# Fitting a nanobody to adenylate kinase

How does a binder grip a surface that is both charged and greasy? At this site on a cyanobacterial adenylate kinase, arginines and a lysine lie among leucines, valines and isoleucines, so the same interface has to accommodate both kinds of chemistry. Every structure and outcome here was computed, and none was measured in an assay.

The target: MRLVILGGSGSGKSTQAQRLGRHFDIPQISTGEILREAIANYSELGRHAQPYVARGELVPDEMMIELMRLRLKKLDVVGGWILEGYPRTAFQSEELDFLLETLGQQLDWAIYLQVPQAIMVSRSLGRSLPDDQPEIVQRRVEIFYDRTIPILEYYDRRRRLLTINGDQVPEMVEQTILNLLMSAEC

The starting nanobody: EVQLVESGGGLVQPGGSLRLSCAASGRTSSIEAMAWFRQAPGQEREFVAGIVWFDGSTLYADSVRGRFTNSRDNSKNTLYLQMNSLRAEDTAVYYCAAFGEDDFQEIGSPYMADYWGQGTLVTVSS

Here is the predicted structure of the unmutated complex.
């Protein structure tokens, strides 16, 4: 099972990635984990990526996809994986599909954990008072949708998108995902 | 969910020092970076200092470099800001922010923070 998980602040995507990873006995992979490993191992790509991380800059797409290629060739992911933090654009979504094709693989599903905007705002602020919604948090939500909608459209056109109600207790969100995954396999 | 609580703000004379703390609680394993931002009345929030969690890399705004030191306590999920040689222009509400997996490479932008604290006021007045 090869999955991408998508969602905004407070959607619970990291929690669900962890739960699905335990259920399928497959690794949870993140861009943070990929960068940590490359830098800690002093690999050639890790040495080139480290200055970007140290300056708070995005690693160039060409470098990130090559780091991803090296990660996805490892033995621990031969049975599948759950990817978080990538793709972050429709272009990166296409690059991931191309990479997987060169590995003789295919993405099974992009899972989008959808929560109402008010929930994202309240979870970002750590309180349940939506009448005090700072403009900066509202702008963050707008940026999230602007970046995410093209990714959702990319995967939806390819019939690889599952949209899940993320406004549920974690156990129910997991069960909803698993039910849909079982149905889709049939 | 992640909750962030700032403390340590107050009134201080120019040239003085303060130490801010930001305690993170809840699902803190989702945090990949943390930063301090500040906002003076009528202005946009501006980046002050940040730390990338996994390698301890620190970043500073030019206006505070050499005067402020960002640090963390891994065992308590707490971010600190040691502010020295304070100036009147440092007067602002200081906010703690946390960044998840999607956005930890963009900690210089307040628009990319996933979680915010309530803020703590620092007033530098003669």
């Amino acid at each position: 099972m090869r999955l991408v998980i998508l969602g905004g602040s407070g959607s619970g995507k990291s929690t669900q990635a962890q739960r699905l990873g335990r259920h399928f006995d497959i690794p949870q992979i993140s861009t943070g984990e990929i960068l940590r490993e490359a830098i800690a191992n002093y690999s050639e790509l890790g040495r080139h990526a480290q200055p970007y991380v140290a300056r708070g800059e995005l690693v160039p797409d060409e470098m990130m996809i090559e780091l991803m290629r090296l990660r996805l060739k490892k033995l621990d992911v031969v049975g599948g994986w759950i990817l978080e933090g990538y793709p972050r654009t429709a272009f990166q979504s296409e690059e991931l599909d191309f990479l997987l094709e060169t590995l003789g693989q295919q993405l099974d599903w992009a899972i989008y954990l959808q929560v109402p905007q008010a929930i994202m705002v309240s979870r970002s602020l750590g309180r349940s008072l939506p009448d005090d919604q700072p403009e900066i948090v509202q702008r963050r939500v707008e940026i999230f949708y602007d970046r995410t909608i093209p990714i959702l459209e990319y995967y939806d056109r390819r019939r690889r998108l599952l949209t899940i109600n993320g406004d549920q207790v974690p156990e129910m969100v997991e069960q909803t995902i698993l039910n849909l995954l079982m149905s889709a396999e049939c | 969910e992640v909750q962030l609580v700032e403390s340590g703000g107050g009134l201080v004379q120019p040239g003085g020092s303060l130490r801010l703390s930001c305690a993170a609680s809840g699902r803190t394993s989702s945090i990949e970076a943390m930063a301090w931002f500040r906002q003076a009345p009528g202005q946009e929030r501006e980046f002050v200092a940040g730390i990338v969690w996994f390698d301890g890399s620190t970043l500073y705004a030019d206006s505070v470099r050499g005067r402020f030191t960002n640090s963390r306590d891994n065992s308590k999920n707490t971010l600190y800001l040691q502010m020295n040689s304070l100036r009147a222009e440092d007067t602002a509400v200081y906010y703690c922010a946390a960044f998840g997996e999607d956005d930890f490479q963009e900690i210089g932008s307040p628009y990319m923070a996933d979680y915010w604290g309530q803020g703590t006021l620092v007033t530098v007045s003669s």

Residues are numbered sequentially along each chain, not by an antibody scheme. Each mutant was compared with its parent, the best design up to that point.

## 1. Phe54Tyr

We began in the binder's CDR2, where Phe54 lay against target Leu35, Arg36, Ile39 and Val53. According to the prediction, Phe54Tyr made the binder worse at holding the target. The pose shifted, and tyrosine kept only Arg36. Its hydroxyl probably suited this largely nonpolar patch poorly.

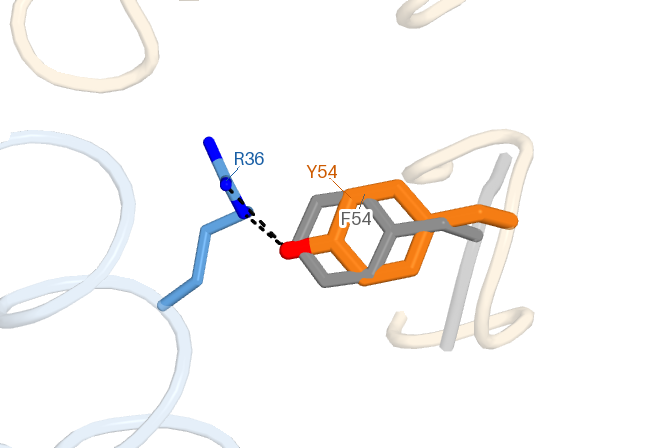
Phe54Tyr near target Arg36, with the old binder overlaid on the new pose, the old side chain gray, the new one orange and target residues blue. These views use one predicted model apiece and draw its polar contacts as dashes; the text counts only contacts that most of the models share.

## 2. Phe54Gly and Phe104Gly

This mutant removed that same ring along with CDR3's Phe104, which touched target Gly32 and Leu35. The modeled complex suggested looser binding. The binder moved, Gly54 made no lasting contact, and Gly104 only grazed target Val53. Lost nonpolar packing was the likely cost, though we could not divide it between the edits.

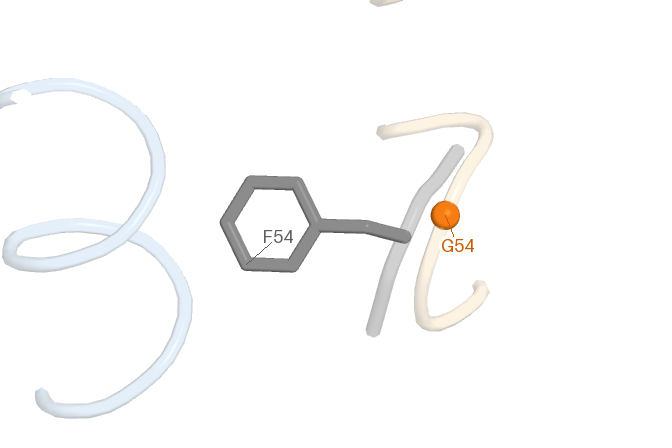
Phe54Gly, with the old binder overlaid on the new pose and no target residue near enough to draw.

## 3. Glu101Tyr and Pro110Tyr

In CDR3, Glu101 hydrogen-bonded to target Ser30, Thr31 and the Gly32 backbone, while Pro110 rested on target Ile136. With tyrosine at both, predicted engagement faded sharply. No reliable pose emerged, so contacts could not explain the loss.

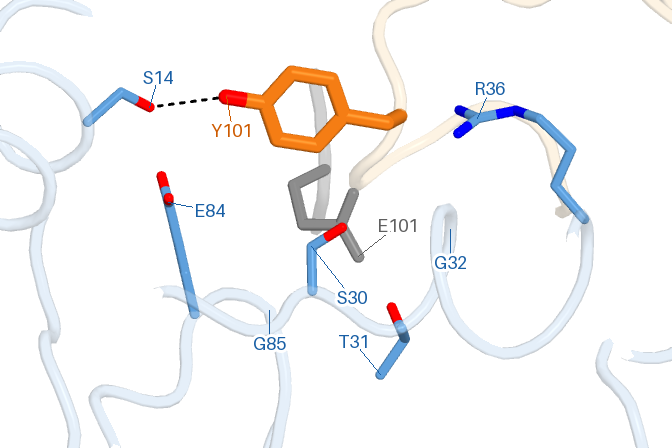
Glu101Tyr with target Ser30, Thr31, Gly32 and Arg36.

## 4. Asp102Gln and Tyr111Met

Further along CDR3, Asp102 formed a salt bridge with target Lys13, and Tyr111 covered target Ile136, Arg139 and Ile143. The mutant's complex was predicted to be far looser than the parent's. Glutamine touched Lys13 without the charge pairing, and methionine missed Ile136. Either loss could have mattered.

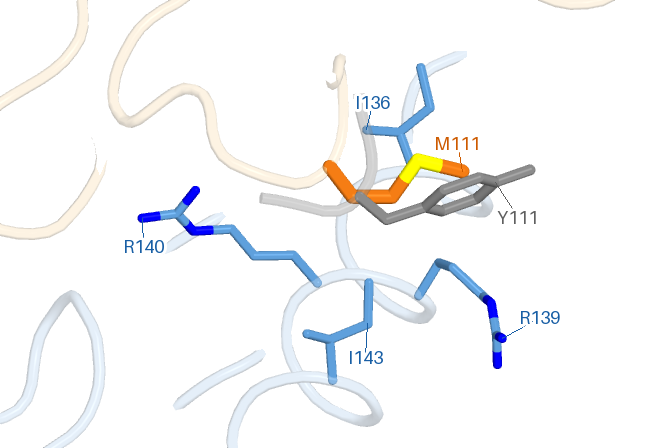
Tyr111Met with target Ile136, Arg139, Arg140 and Ile143.

## 5. Asp55Ala and Asp102Glu

CDR2's Asp55 only brushed target Gln50 and Val53, while Asp102 paired with target Lys13. My read of the prediction was a probable gain in affinity, and this mutant became the parent. Ala55 settled against target Val53 and Ala54, its backbone hydrogen-bonding to Gln50. Glu102 kept the salt bridge and reached target Gly85, although it approached the like-charged Glu84. Removing a charge beside nonpolar residues plausibly helped, but neither edit was tested alone.

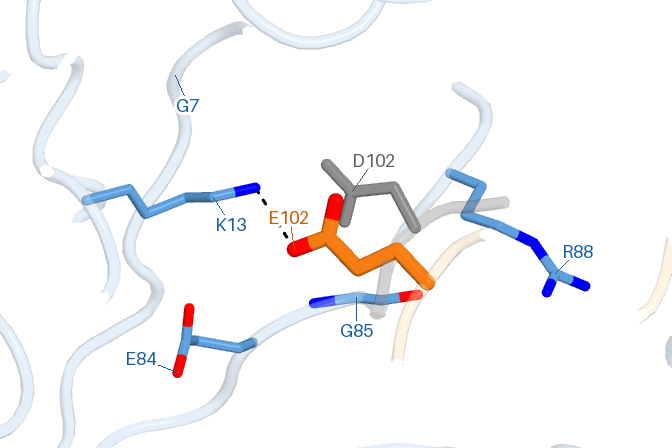
Asp102Glu with target Lys13, Glu84, Gly85 and Arg88.

## 6. Phe104Ile and Gln105Asn

Binder Phe104 now touched target Gly32, Leu35 and Val53, and Gln105 lay on target Leu58 while hydrogen-bonding to the Val59 backbone. The prediction made this mutant much worse at holding the target. Isoleucine hardly reached the patch, asparagine lost the hydrogen bond, and CDR2 contacts slipped too. Both side chains may have been too short.

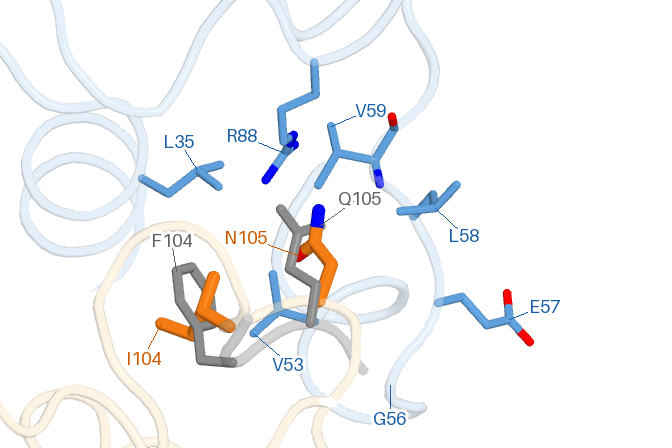
Phe104Ile and Gln105Asn with target Leu35, Val53, Leu58 and Val59.

## 7. Ala55Ser

This edit added a hydroxyl to binder Ala55, which sat against target Val53 and Ala54. The model suggested that it loosened binding. Serine held no stable contact, and the neighboring Phe54 lost target Leu35, Ile39 and Val53. In this parent, the added polarity seemed to unsettle the loop.

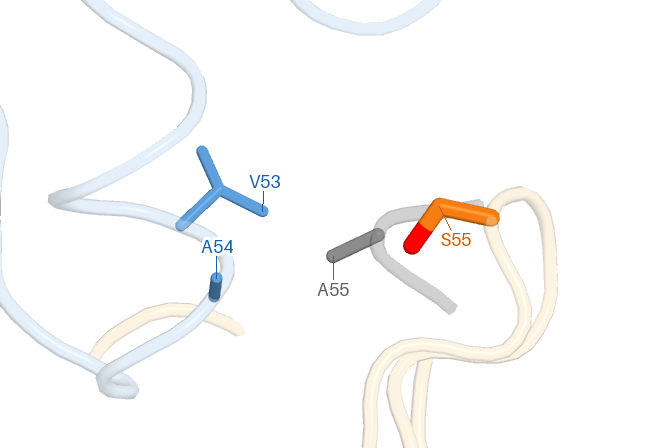
Ala55Ser with target Val53 and Ala54.

## 8. Val52Pro and Glu102Tyr

CDR2's Val52 touched target Val53, and binder Glu102 paired with target Lys13. This mutant's computed engagement weakened. The pose shifted, proline merely skimmed target Arg36, and tyrosine found no regular partner. A constrained backbone, the missing salt bridge, or both could have been responsible.

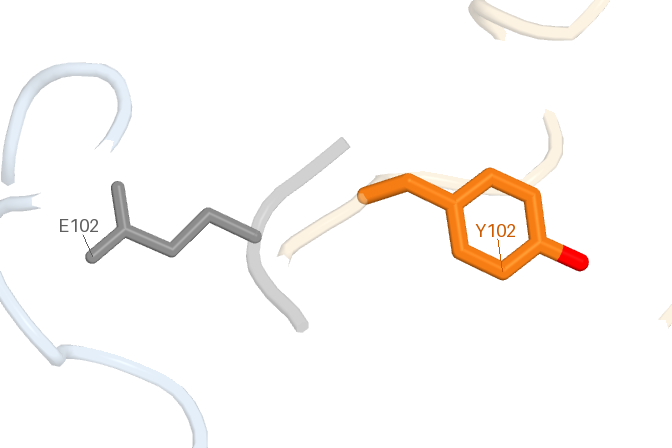
Glu102Tyr, with the old binder overlaid on the new pose and no target residue within drawing range.

## 9. Phe104Leu and Tyr115Glu

Binder Phe104 covered target Gly32, Leu35 and Val53, whereas Tyr115 scarcely met target Arg127 and Ser128. The resulting complex was expected to be much looser. Glu115 touched Arg127 without forming a salt bridge, Leu104 lost its hold, and CDR2 contacts again suffered. I suspected the missing ring, though position 104 was never edited alone.

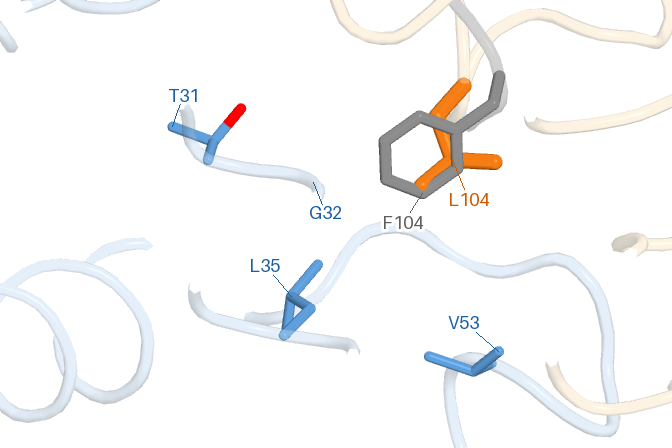
Phe104Leu with target Thr31, Gly32, Leu35 and Val53.

## 10. Ile107Arg

CDR3's Ile107 made only glancing contact with target Gly56. I read the prediction for arginine as a large loss in affinity. Arg107 reached target Leu58, but the binder shifted and its Phe54 left target Leu35 and Val53. A positive charge was probably unwelcome near target Arg147.

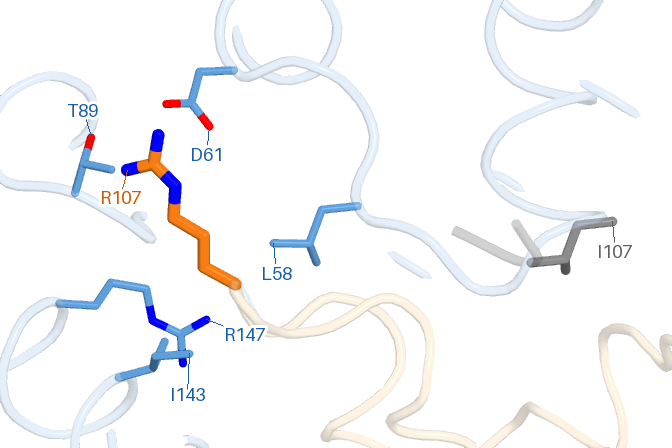
Ile107Arg with target Leu58, Asp61, Ile143 and Arg147, the old binder overlaid on the new pose.

## 11. Tyr111Arg and Asp114Val

Binder Tyr111 covered target Ile136, Arg139 and Ile143, and Asp114 paired with target Arg140. By the prediction, this mutant held the target far less well. Arg111 lost Ile136 and a backbone hydrogen bond to Arg140, while valine could form no salt bridge. Together the edits made the loop more positive, probably a poor match for these arginines.

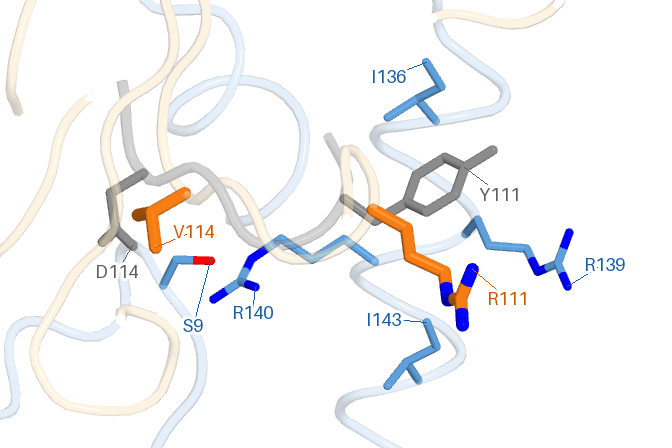
Tyr111Arg and Asp114Val with target Ile136, Arg139, Arg140 and Ile143.

## 12. Asp103Tyr and Gly108Thr

In CDR3, Asp103 formed a salt bridge with target Arg140, while Gly108 had no consistent contact. The modeled complex suggested tighter binding, so both edits were carried forward. Tyr103 lay against Arg140, Thr108 still had no partner, and binder Glu102 no longer crowded target Glu84. Aromatic rings can pack well on arginine, but the contacts did not settle which edit helped.

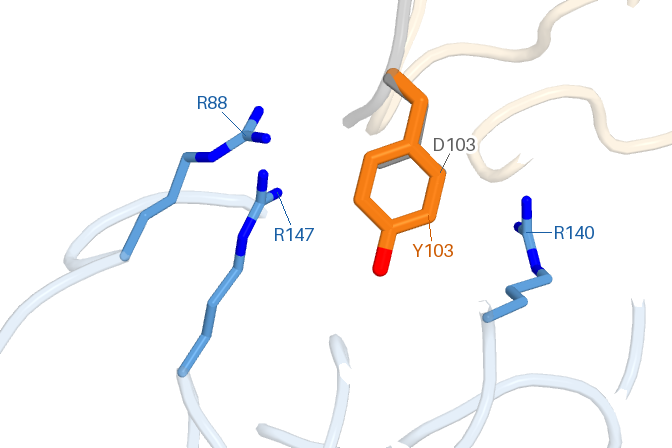
Asp103Tyr with target Arg88, Arg140 and Arg147.

## 13. Leu59Arg and Glu106Phe

CDR2's Leu59 rested on target Arg55, and CDR3's Glu106 paired with target Arg88 and Arg147. Predicted engagement stayed about level, and the parent was retained. Arg59 gained a salt bridge to target Glu57, while Phe106 traded its salt bridges for packing on target Leu58 and Arg147. Gains and losses may have canceled.

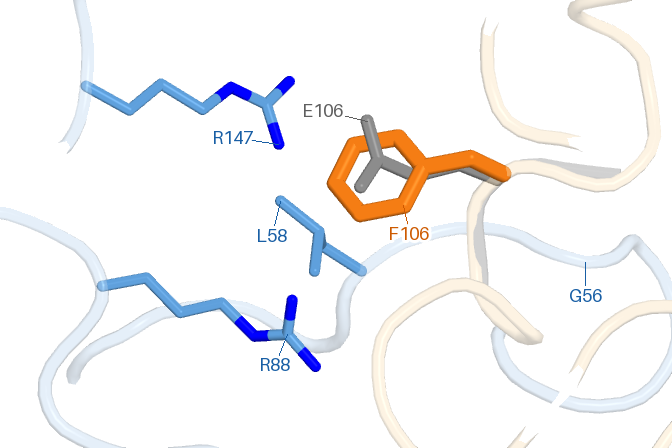
Glu106Phe with target Gly56, Leu58, Arg88 and Arg147.

## 14. Ala55Ser and Tyr103Gly

Binder Ala55 contacted target Gln50, Val53 and Ala54, and Tyr103 lay on target Arg140. The modeled complex was likely no different in tightness from the parent's, which stayed. Gly103 lost its contact, but this time serine kept all of alanine's. Serine's cost apparently depended on context, and the ring at 103 looked dispensable here.

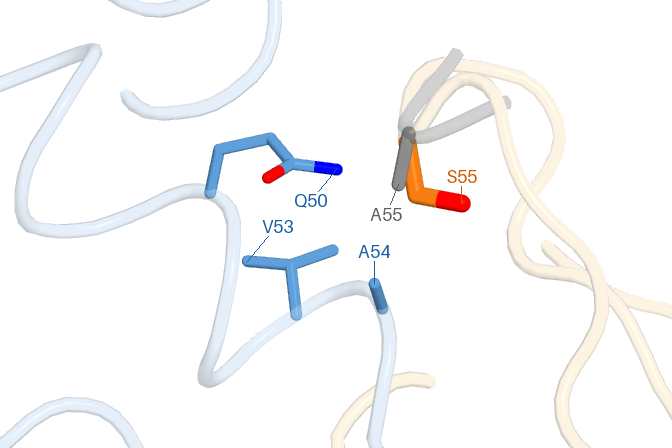
Ala55Ser with target Gln50, Val53 and Ala54.

## 15. Glu32Gln and Ile107Leu

CDR1's Glu32 formed a salt bridge with target Arg36, and binder Ile107 now rested on target Gly56. My read was no real difference in predicted affinity, leaving the parent in place. Glutamine hydrogen-bonded to Arg36 and leucine still touched Gly56, so each seemed an adequate stand-in.

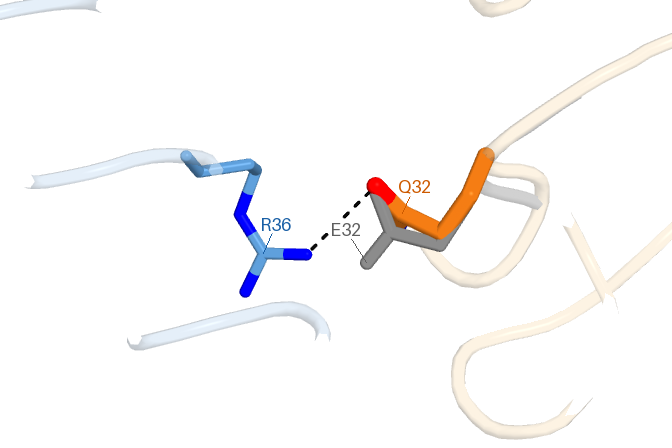
Glu32Gln with target Arg36.

## 16. Ala55Asp and Tyr103Gly

We again replaced binder Ala55, beside target Val53 and Ala54, and Tyr103, beside target Arg140. This mutant was predicted to hold the target less well. Asp55 only grazed target Ile39 and Gln50, Gly103 again lost contact, and binder Phe54 and Phe104 both left Val53. Mutant 14 differed only in having serine at 55, which implicated aspartate, probably through its charge.

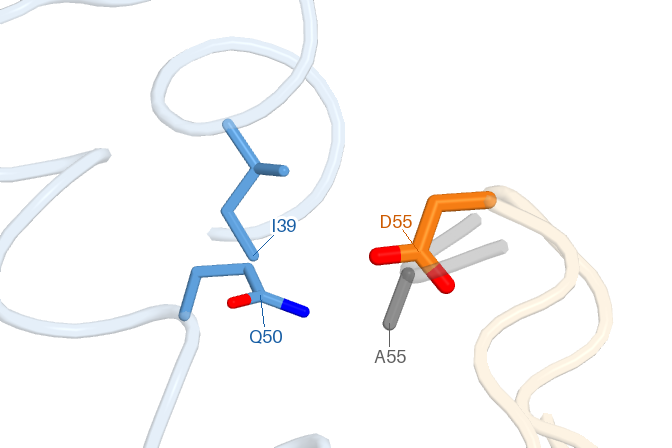
Ala55Asp with target Ile39 and Gln50, the old binder overlaid on the new pose.

## 17. Leu59Phe and Asp114Glu

Binder Leu59 touched target Arg55, while Asp114 now paired with target Arg127 and Arg140. The model suggested essentially unchanged binding, and the parent stood. Phenylalanine kept Arg55, and glutamate kept only Arg127. New backbone hydrogen bonds from CDR3 to target Gly56 and Leu58 may have offset the lost pairing.

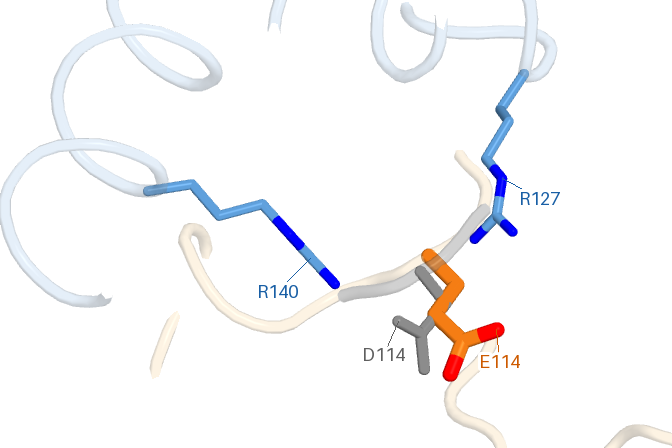
Asp114Glu with target Arg127 and Arg140.

## 18. Ile107Phe

Binder Ile107 touched only target Gly56. With phenylalanine there, predicted engagement strengthened, and the edit was kept. The ring spread across target Ala54, Arg55 and Gly56, although binder Asp114 lost target Arg127. A broad, uncharged face probably covered this stretch better than isoleucine or leucine, without arginine's charge.

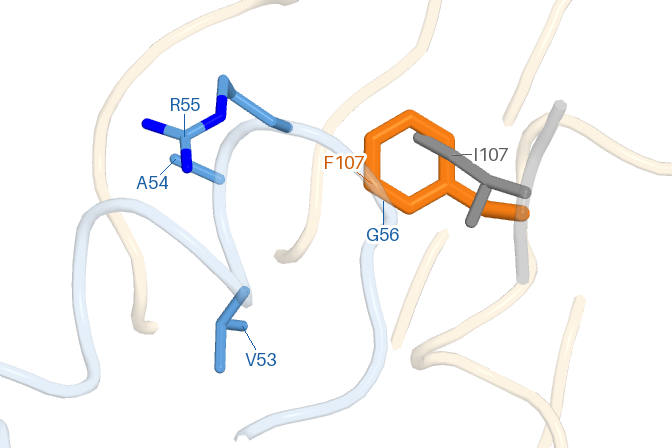
Ile107Phe with target Val53, Ala54, Arg55 and Gly56.

## What the target wants

Mutant 18 was the best overall, carrying Asp55Ala, Asp102Glu, Asp103Tyr, Ile107Phe and Gly108Thr. It was predicted to bind far better than the starting nanobody, with a confidently modeled interface.

Its sequence: EVQLVESGGGLVQPGGSLRLSCAASGRTSSIEAMAWFRQAPGQEREFVAGIVWFAGSTLYADSVRGRFTNSRDNSKNTLYLQMNSLRAEDTAVYYCAAFGEEYFQEFTSPYMADYWGQGTLVTVSS

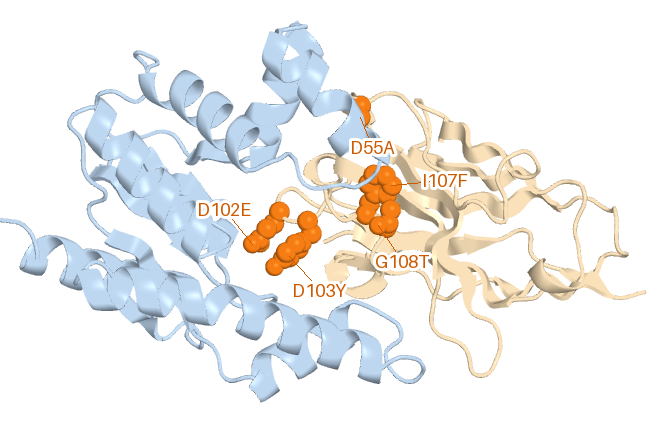
The final complex, with the target pale blue, the binder pale orange and side chains that differ from the start as orange spheres.

The predictions favored phenylalanines at binder positions 54, 104 and 107, covering the target from Gly32 to Ile39 and from Val53 to Gly56, with a small, uncharged residue at 55. They also favored keeping Glu101 near target Ser30, an acid at 102 for Lys13, Gln105 against Leu58, Tyr111 on Ile136 and Ile143, and an acid at 114 for Arg127 or Arg140. The evidence for these last five, and for Phe104, came only from paired edits.

Not every salt bridge appeared necessary, since binder positions 32, 103 and 106 accepted neutral residues in the combinations tried. The predictions argued against tyrosine at 54, aspartate at 55, smaller side chains at 104, and added positive charge facing the target's arginines.